Q: A binder for this DUF309 domain-containing protein faces a largely helical site where greasy side chains lie among amides and charges of both signs. How does it cover the greasy parts without stranding polar groups away from water?

The target sequence is: MSFPRPVAYIPGQTPRHPEGLFEALRATVRPGMSEGALADCDALRAGLYYLDEGLFWEAHEVLEPVWMACPPNSAARQVAQALIQIANARLKLRMGRRQAAARIAALAGRHVTEVRHAGGEAPLGQSLESLERRLEALRQDLR

The starting design, a 63-residue minibinder, is: MDVFERLRRRFAGLDPDLQREIDTAIERIRNWYNANDDELTDEEIFEIASAALEEIKARYRRR

In silico complex, binder last:
């Protein structure tokens, strides 16, 4: 499906999105989906697209159901959590809250460390290299 | 101690299935807080989150 591309929501700076704008994307996560199905769902695709396009609140919004669908203690849940916290840290940077961004980036780093220790190939189709690249780019922008 | 650690301590020692639901809910609240402009105090977060977590416990007991 094509993804909505609104003006990025930056709390305190831009108008809130209409209710339900992301509901169709969120609903692509269904109860009982396997990790392989989650890796191919439009919620995850949109979340990654929004991260790349600077729509960080929106990335979090569509990634949340993916995260909820991952089993507790799974590498997939750690991947989803890392992506959400990268989005949140970037959002805080856009809001001018560098100390909050740094704290959240450290949290994202702990989740990436958990993915590294799990030793899997690519949970949710996300290689460790791709996660580390996103985290390093965030760390560079926090300098 | 940060407020999310306080919540984990207050809602510890539960039945394993309930504990997993509670721990997930705490992390969901943290994710929401990290994405929000509202600068709630730790006490406001603790009270709002505690009420939501008590509701999860109450629902679990009805199963």
């Amino acid at each position: 499906m094509s993804f909505p591309r609104p003006v990025a929501y930056i709390p305190g700076q831009t108008p809130r999105h209409p209710e339900g704008l992301f509901e169709a994307l969120r609903a692509t996560v269904r109860p009982g989906m396997s990790e392989g199905a989650l890796a191919d769902c439009d919620a995850l695709r949109a979340g990654l697209y929004y991260l790349d396009e600077g729509l960080f609140w929106e990335a979090h919004e569509v990634l949340e159901p993916v995260w909820m669908a991952c089993p507790p203690n799974s590498a997939a849940r750690q991947v989803a959590q890392a992506l959400i916290q990268i989005a949140n840290a970037r959002l805080k940077l856009r809001m001018g809250r560098r100390q909050a961004a740094a704290r959240i980036a450290a949290l994202a780093g702990r989740h990436v460390t958990e993915v590294r220790h799990a030793g899997g190939e690519a949970p949710l189709g996300q290689s460790l290299e791709s996660l580390e690249r996103r985290l390093e780019a965030l760390r560079q922008d926090l300098r | 101690m940060d407020v999310f650690e306080r919540l984990r301590r207050r809602f510890a020692g539960l039945d394993p299935d309930l504990q997993r639901e509670i721990d997930t809910a705490i992390e969901r609240i943290r994710n929401w807080y990290n994405a929000n402009d509202d600068e709630l105090t730790d006490e406001e977060i603790f009270e709002i989150a505690s009420a939501a977590l008590e509701e999860i416990k109450a629902r679990y007991r009805r199963r």

A: We can judge that by comparing each variant with the working design, the best one so far. All structures and binding outcomes here are computed, not measured.

Q: In the first round, does glycine in place of Asn31 make the design a weaker binder?

A: Yes, it is predicted to be far weaker. Asn31, on the binder's second helix, packs against target Ile84 and forms a hydrogen bond with Gln85 and a backbone hydrogen bond with Asn88. With glycine, no reliable binding pose emerges. Removing the side chain probably costs both packing and polar pairing, and glycine may also loosen the helix.

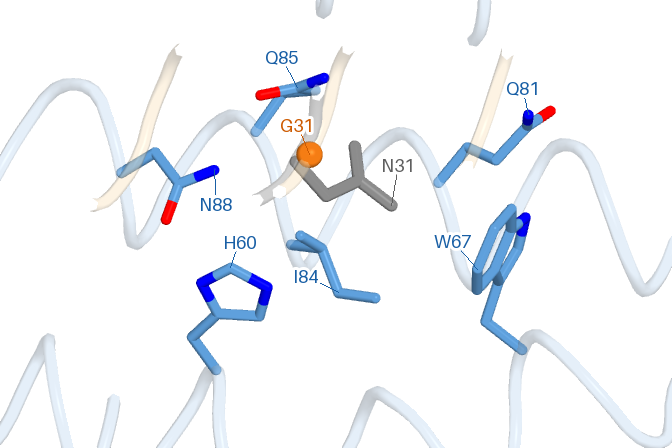
Glycine in place of Asn31, with the old side chain gray, the new residue orange, and target residues including Ile84, Gln85 and Asn88 blue. These views use one predicted model apiece and draw its polar contacts as dashes; a bond that most other predictions lack is treated as absent in the text.

Q: Imagine aspartate in place of Arg28 and tyrosine in place of Glu39. How would affinity compare?

A: Predicted affinity is much lower. Binder Arg28 lies against target Trp67 and forms a salt bridge with Glu64, while the binder's loop residue Glu39 pairs with target Arg97. The variant cannot be placed with confidence. Both charge pairs are given up, and aspartate may repel Glu64, but neither change is tested alone.

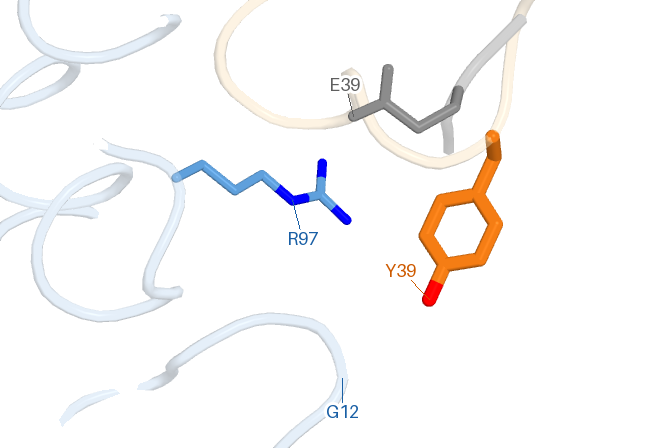
Tyrosine in place of Glu39, overlaid on the earlier pose near target Gly12 and Arg97.

Q: Do glutamine in place of Glu27 and valine in place of Asn31 make the binder stick better?

A: No, they make modelled binding much worse. Binder Glu27 originally rests on target Trp67, and the variant has no dependable pose. Valine cannot reproduce Asn31's side-chain hydrogen bonding, a plausible cause, although glutamine may contribute.

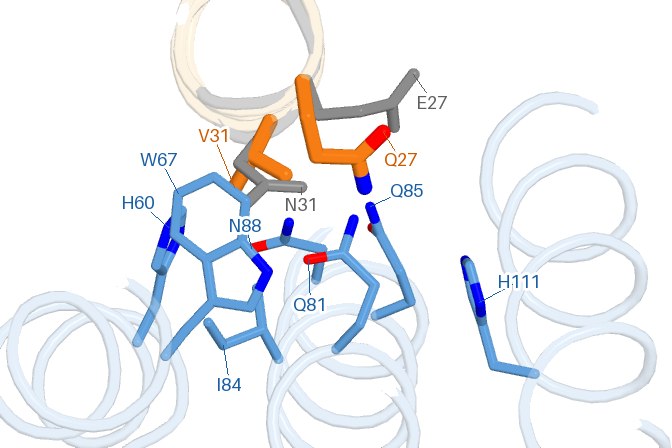
Valine in place of Asn31 and glutamine in place of Glu27, overlaid on the earlier pose near target Trp67 and Gln85.

Q: What is your best estimate for glutamate in place of Asn31 with asparagine in place of Asp37: is binding strengthened, weakened or preserved?

A: Greatly weakened, by this estimate. Binder Asp37 touches target Pro11 and Met95 and forms a salt bridge with Arg97. The variant neutralizes that acid and puts a longer, charged side chain at position 31. Either might hurt, and there is no trustworthy complex to distinguish them.

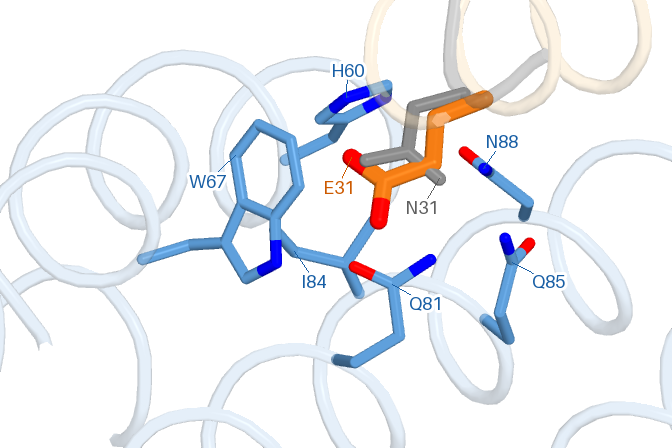
Glutamate in place of Asn31, overlaid on the earlier pose near target Ile84, Gln85 and Asn88.

Q: Do leucine in place of Arg28 and glutamine in place of Arg30 make a weaker binder?

A: No, a much stronger one in the prediction, and this becomes the working design. Binder Arg28 pairs with target Glu64 but also sits near the positive target Arg26. Leucine gives up the salt bridge and packs against Glu64 and Trp67. Binder Gln30 keeps arginine's contact with target Leu107. Nonpolar packing without charge repulsion may explain the gain, though the credit belongs to the pair.

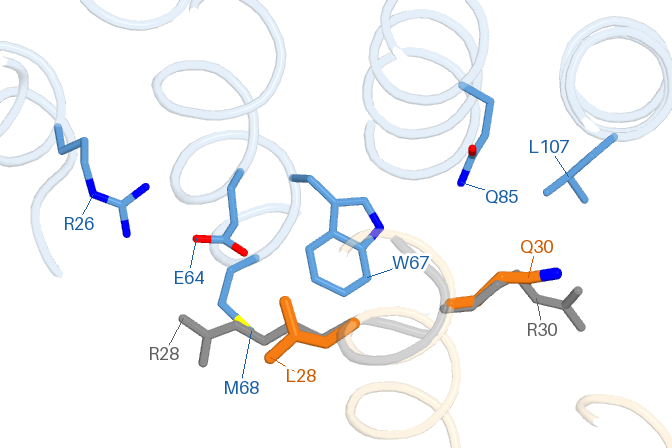
Leucine in place of Arg28 and glutamine in place of Arg30, with target Arg26, Glu64, Trp67 and Leu107.

Q: Suppose the new working design takes asparagine in place of Glu27 and aspartate in place of Asn31. How does affinity compare?

A: It is expected to be far lower. In the working design, Glu27 hydrogen-bonds to target Trp67, and Asn31 to target Gln81 as well as Gln85. The variant finds no convincing pose. Aspartate resembles asparagine in shape, but its charged side chain cannot donate a hydrogen bond, which may matter beside these amides.

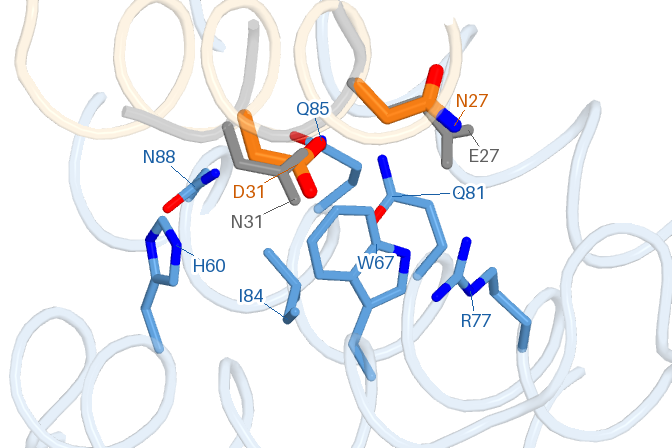
Aspartate in place of Asn31 and asparagine in place of Glu27, overlaid on the earlier pose near target Trp67, Gln81 and Gln85.

Q: Does the binder stick better with alanine in place of Leu28 and arginine in place of Gln30?

A: No, predicted binding is much worse, and the placement becomes uncertain. Alanine probably falls short of target Glu64 and Trp67, which leucine covers. Arginine at binder position 30 already fits against target Leu107 in the starting design, so suspicion falls more on alanine, without proof.

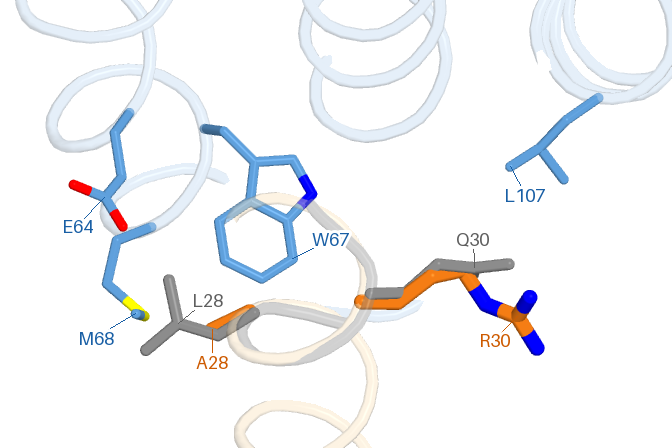
Alanine in place of Leu28 and arginine in place of Gln30, with target Glu64, Trp67 and Leu107.

Q: Would you estimate that arginine in place of Trp32 strengthens, weakens or preserves binding?

A: It strengthens binding greatly, by this estimate, and is carried forward. Binder Trp32 only grazes target His60, whereas arginine forms a salt bridge with target Glu64, the former partner of binder Arg28. That pairing apparently outweighs having target Arg26 nearby. Binder Glu39 also gains packing against target Arg97.

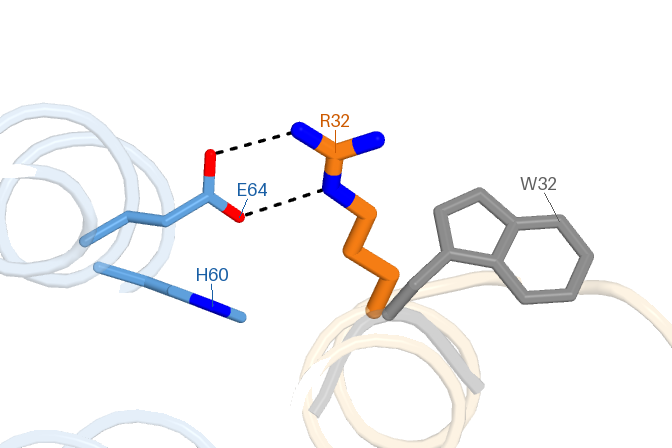
Arginine in place of Trp32, with target His60 and Glu64.

Q: Do phenylalanine in place of Glu27 and aspartate in place of Leu28 weaken the binder?

A: Yes, severely, according to the prediction. Both original residues lie against target Trp67, and Leu28 also meets target Glu64 and Met68. The variant's position is unresolved. Aspartate plausibly sacrifices greasy contact while bringing negative charge toward Glu64; phenylalanine's share is unknown.

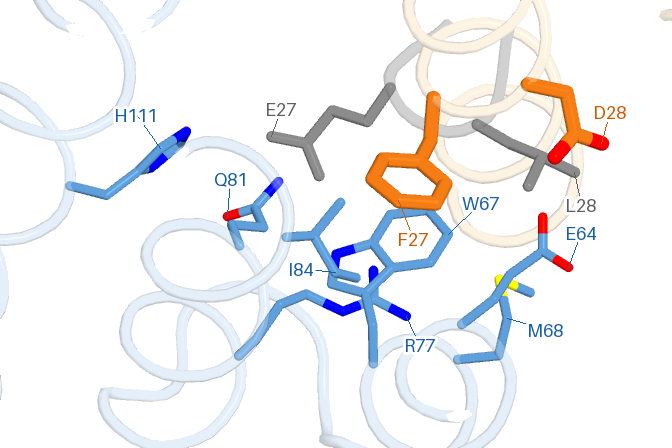
Phenylalanine in place of Glu27 and aspartate in place of Leu28, with target Glu64, Trp67 and Met68.

Q: Picture a version differing only by aspartate in place of Asn31. How would its affinity compare?

A: Computed affinity is far lower, and the binder sits differently. Asp31 still hydrogen-bonds to target Gln85, but leaves Gln81 and Ile84, packing against Asn88 and Ile104 and forming a salt bridge with target Arg103. This isolated change suggests that the neutral amide supports the original arrangement, and that a new charge pair does not compensate for it.

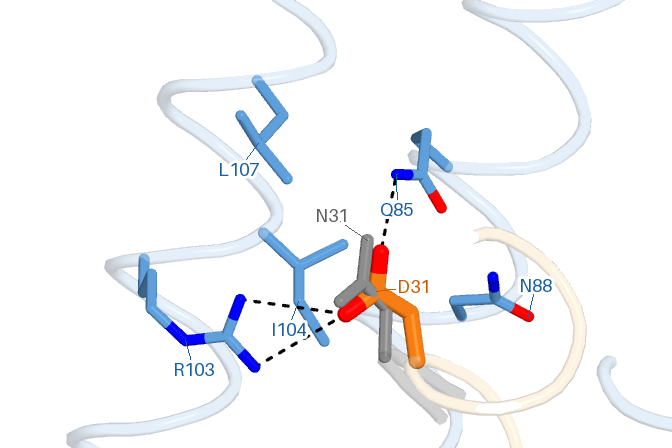
Aspartate in place of Asn31, with the old binder overlaid on the new pose near target Gln85, Asn88, Arg103 and Ile104.

Q: Do leucine in place of Asn31 and leucine in place of Arg32 improve the binder's grip?

A: No, modelled binding is far worse, with no credible pose. These side chains can supply neither the hydrogen bonds to target Gln81 and Gln85 nor the salt bridge to Glu64, so they probably leave those polar groups without partners.

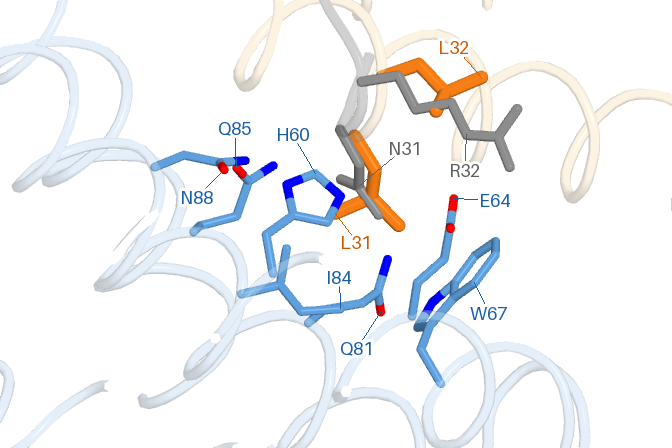
Leucines in place of Asn31 and Arg32, with target Glu64, Gln81 and Gln85.

Q: What is your estimate for aspartate in place of Glu5: stronger, weaker or preserved binding?

A: Preserved, by this estimate, and the working design keeps Glu5. The position lies on the binder's first helix, where neither acid makes lasting contact with the target.

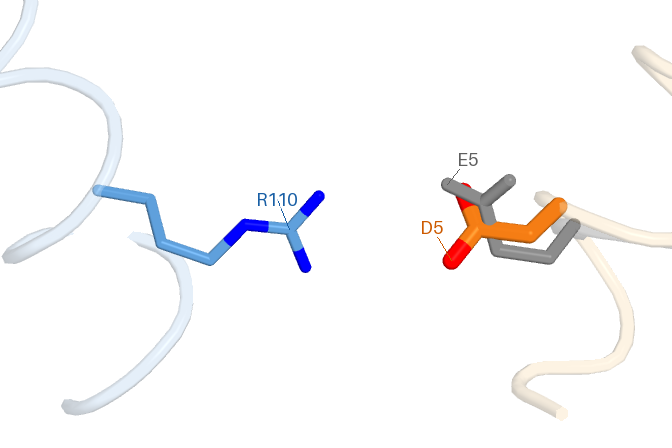
Aspartate in place of Glu5, with target Arg110.

Q: Does asparagine in place of Asp37, on its own, make a weaker binder?

A: No, predicted binding is about unchanged, and Asp37 stays. In the working design it touches target Pro11. Asparagine keeps that contact, adds Met95 and hydrogen-bonds to Arg97, without evident benefit. This tolerance points toward glutamate at binder position 31 as the trouble in the fourth round, although the surrounding design differs.

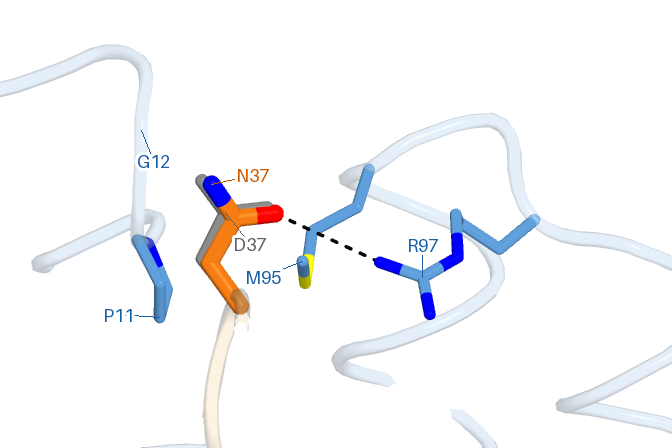
Asparagine in place of Asp37, with target Pro11, Met95 and Arg97.

Q: Imagine tyrosine in place of Arg32 and phenylalanine in place of Ala35. Where would affinity stand?

A: Far below the working design's, as modelled, with no secure placement. Tyrosine cannot keep the salt bridge to target Glu64, and phenylalanine may be too bulky where the binder's alanine fits against target His60. Either could account for the loss.

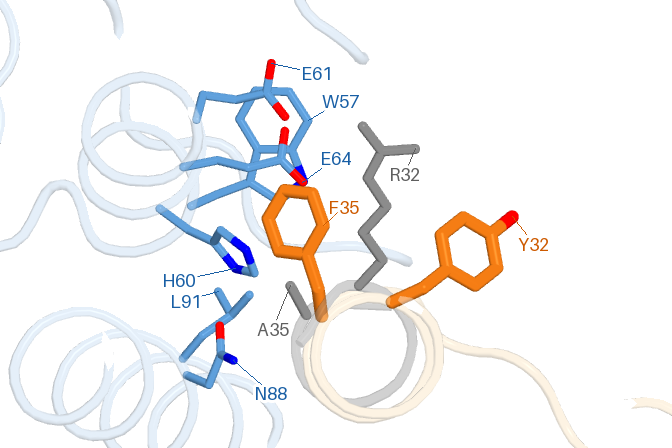
Phenylalanine in place of Ala35 and tyrosine in place of Arg32, with target Trp57, His60 and Glu64.

Q: Does the binder hold on better with tryptophan in place of Glu27 and valine in place of Leu28?

A: No, binding is predicted to be much worse. Tryptophan keeps contact with target Trp67 and reaches His111, but valine retains only Trp67, losing Glu64 and Met68. Elsewhere, binder Ala35 gains a backbone hydrogen bond to target Trp57, while binder Gln30 leaves target Leu107, and binder Asn31 and Asn34 lose hydrogen bonds to target Gln81 and Gln85, respectively. Together the changes seem to disturb the fit along the helix.

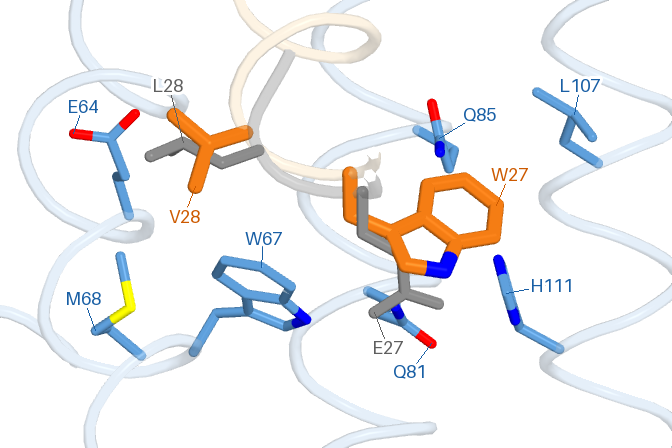
Tryptophan in place of Glu27 and valine in place of Leu28, with target Glu64, Trp67, Met68 and His111.

Q: By your best estimate, do valine in place of Arg20 and serine in place of Asn36 strengthen, weaken or preserve binding?

A: They strengthen it, by this estimate, and both join the working design. Valine, on the second helix, rests against target Pro72 as arginine does. Serine, in the binder's loop, keeps the backbone hydrogen bond to target Lys92. These unchanged contacts do not explain the gain.

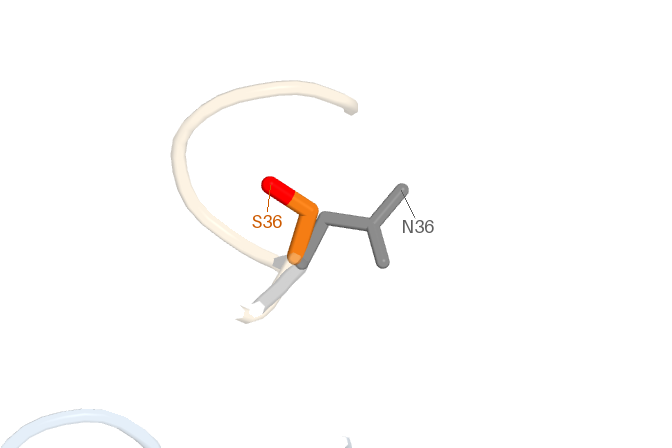
Serine in place of Asn36, with no target residue near enough to be drawn.

Q: Which design comes out best overall?

A: The one carrying Val20, Leu28, Gln30, Arg32 and Ser36. It is predicted to bind far better than the starting design, with a confidently modelled interface.

Its sequence is: MDVFERLRRRFAGLDPDLQVEIDTAIELIQNRYNASDDELTDEEIFEIASAALEEIKARYRRR

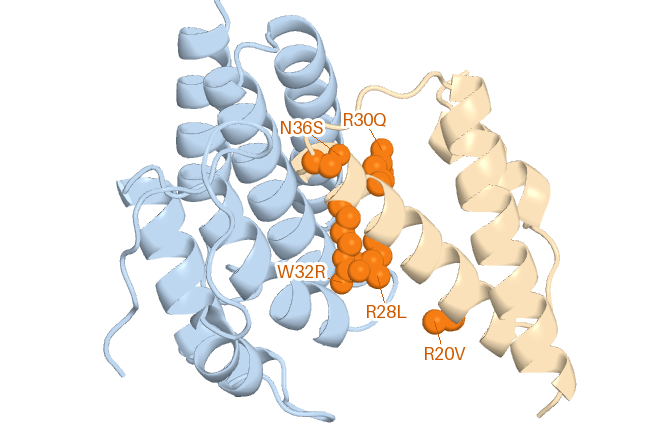
The whole final complex, with the target pale blue, the binder pale orange, and side chains that differ from the start as orange spheres.

Q: What does this target want from a binder?

A: The predictions favor a helix with a neutral polar center: binder Asn31 and Asn34 meeting the target's amide patch of Gln81, Gln85 and Asn88. Every variant replacing Asn31 fares far worse, though only glycine and aspartate are tested alone. Nearby, they favor leucine at binder position 28 against target Trp67, introduced together with Gln30 against target Leu107, and arginine at position 32 to pair with target Glu64.

Around that center, binder Val20 meets target Pro72, binder Thr24 hydrogen-bonds to target Arg77, and binder Glu27 and Ala35 lie against target Trp67 and His60. In the binder's loop, Ser36 and Glu39 engage target Lys92 and Arg97, while position 37 accepts aspartate or asparagine.

The predictions argue against removing the amide at position 31. Less firmly, since those changes come in pairs, they disfavor small or acidic residues at 28, aromatic bulk at 27 or 35, and giving up the charges at 32 and 39.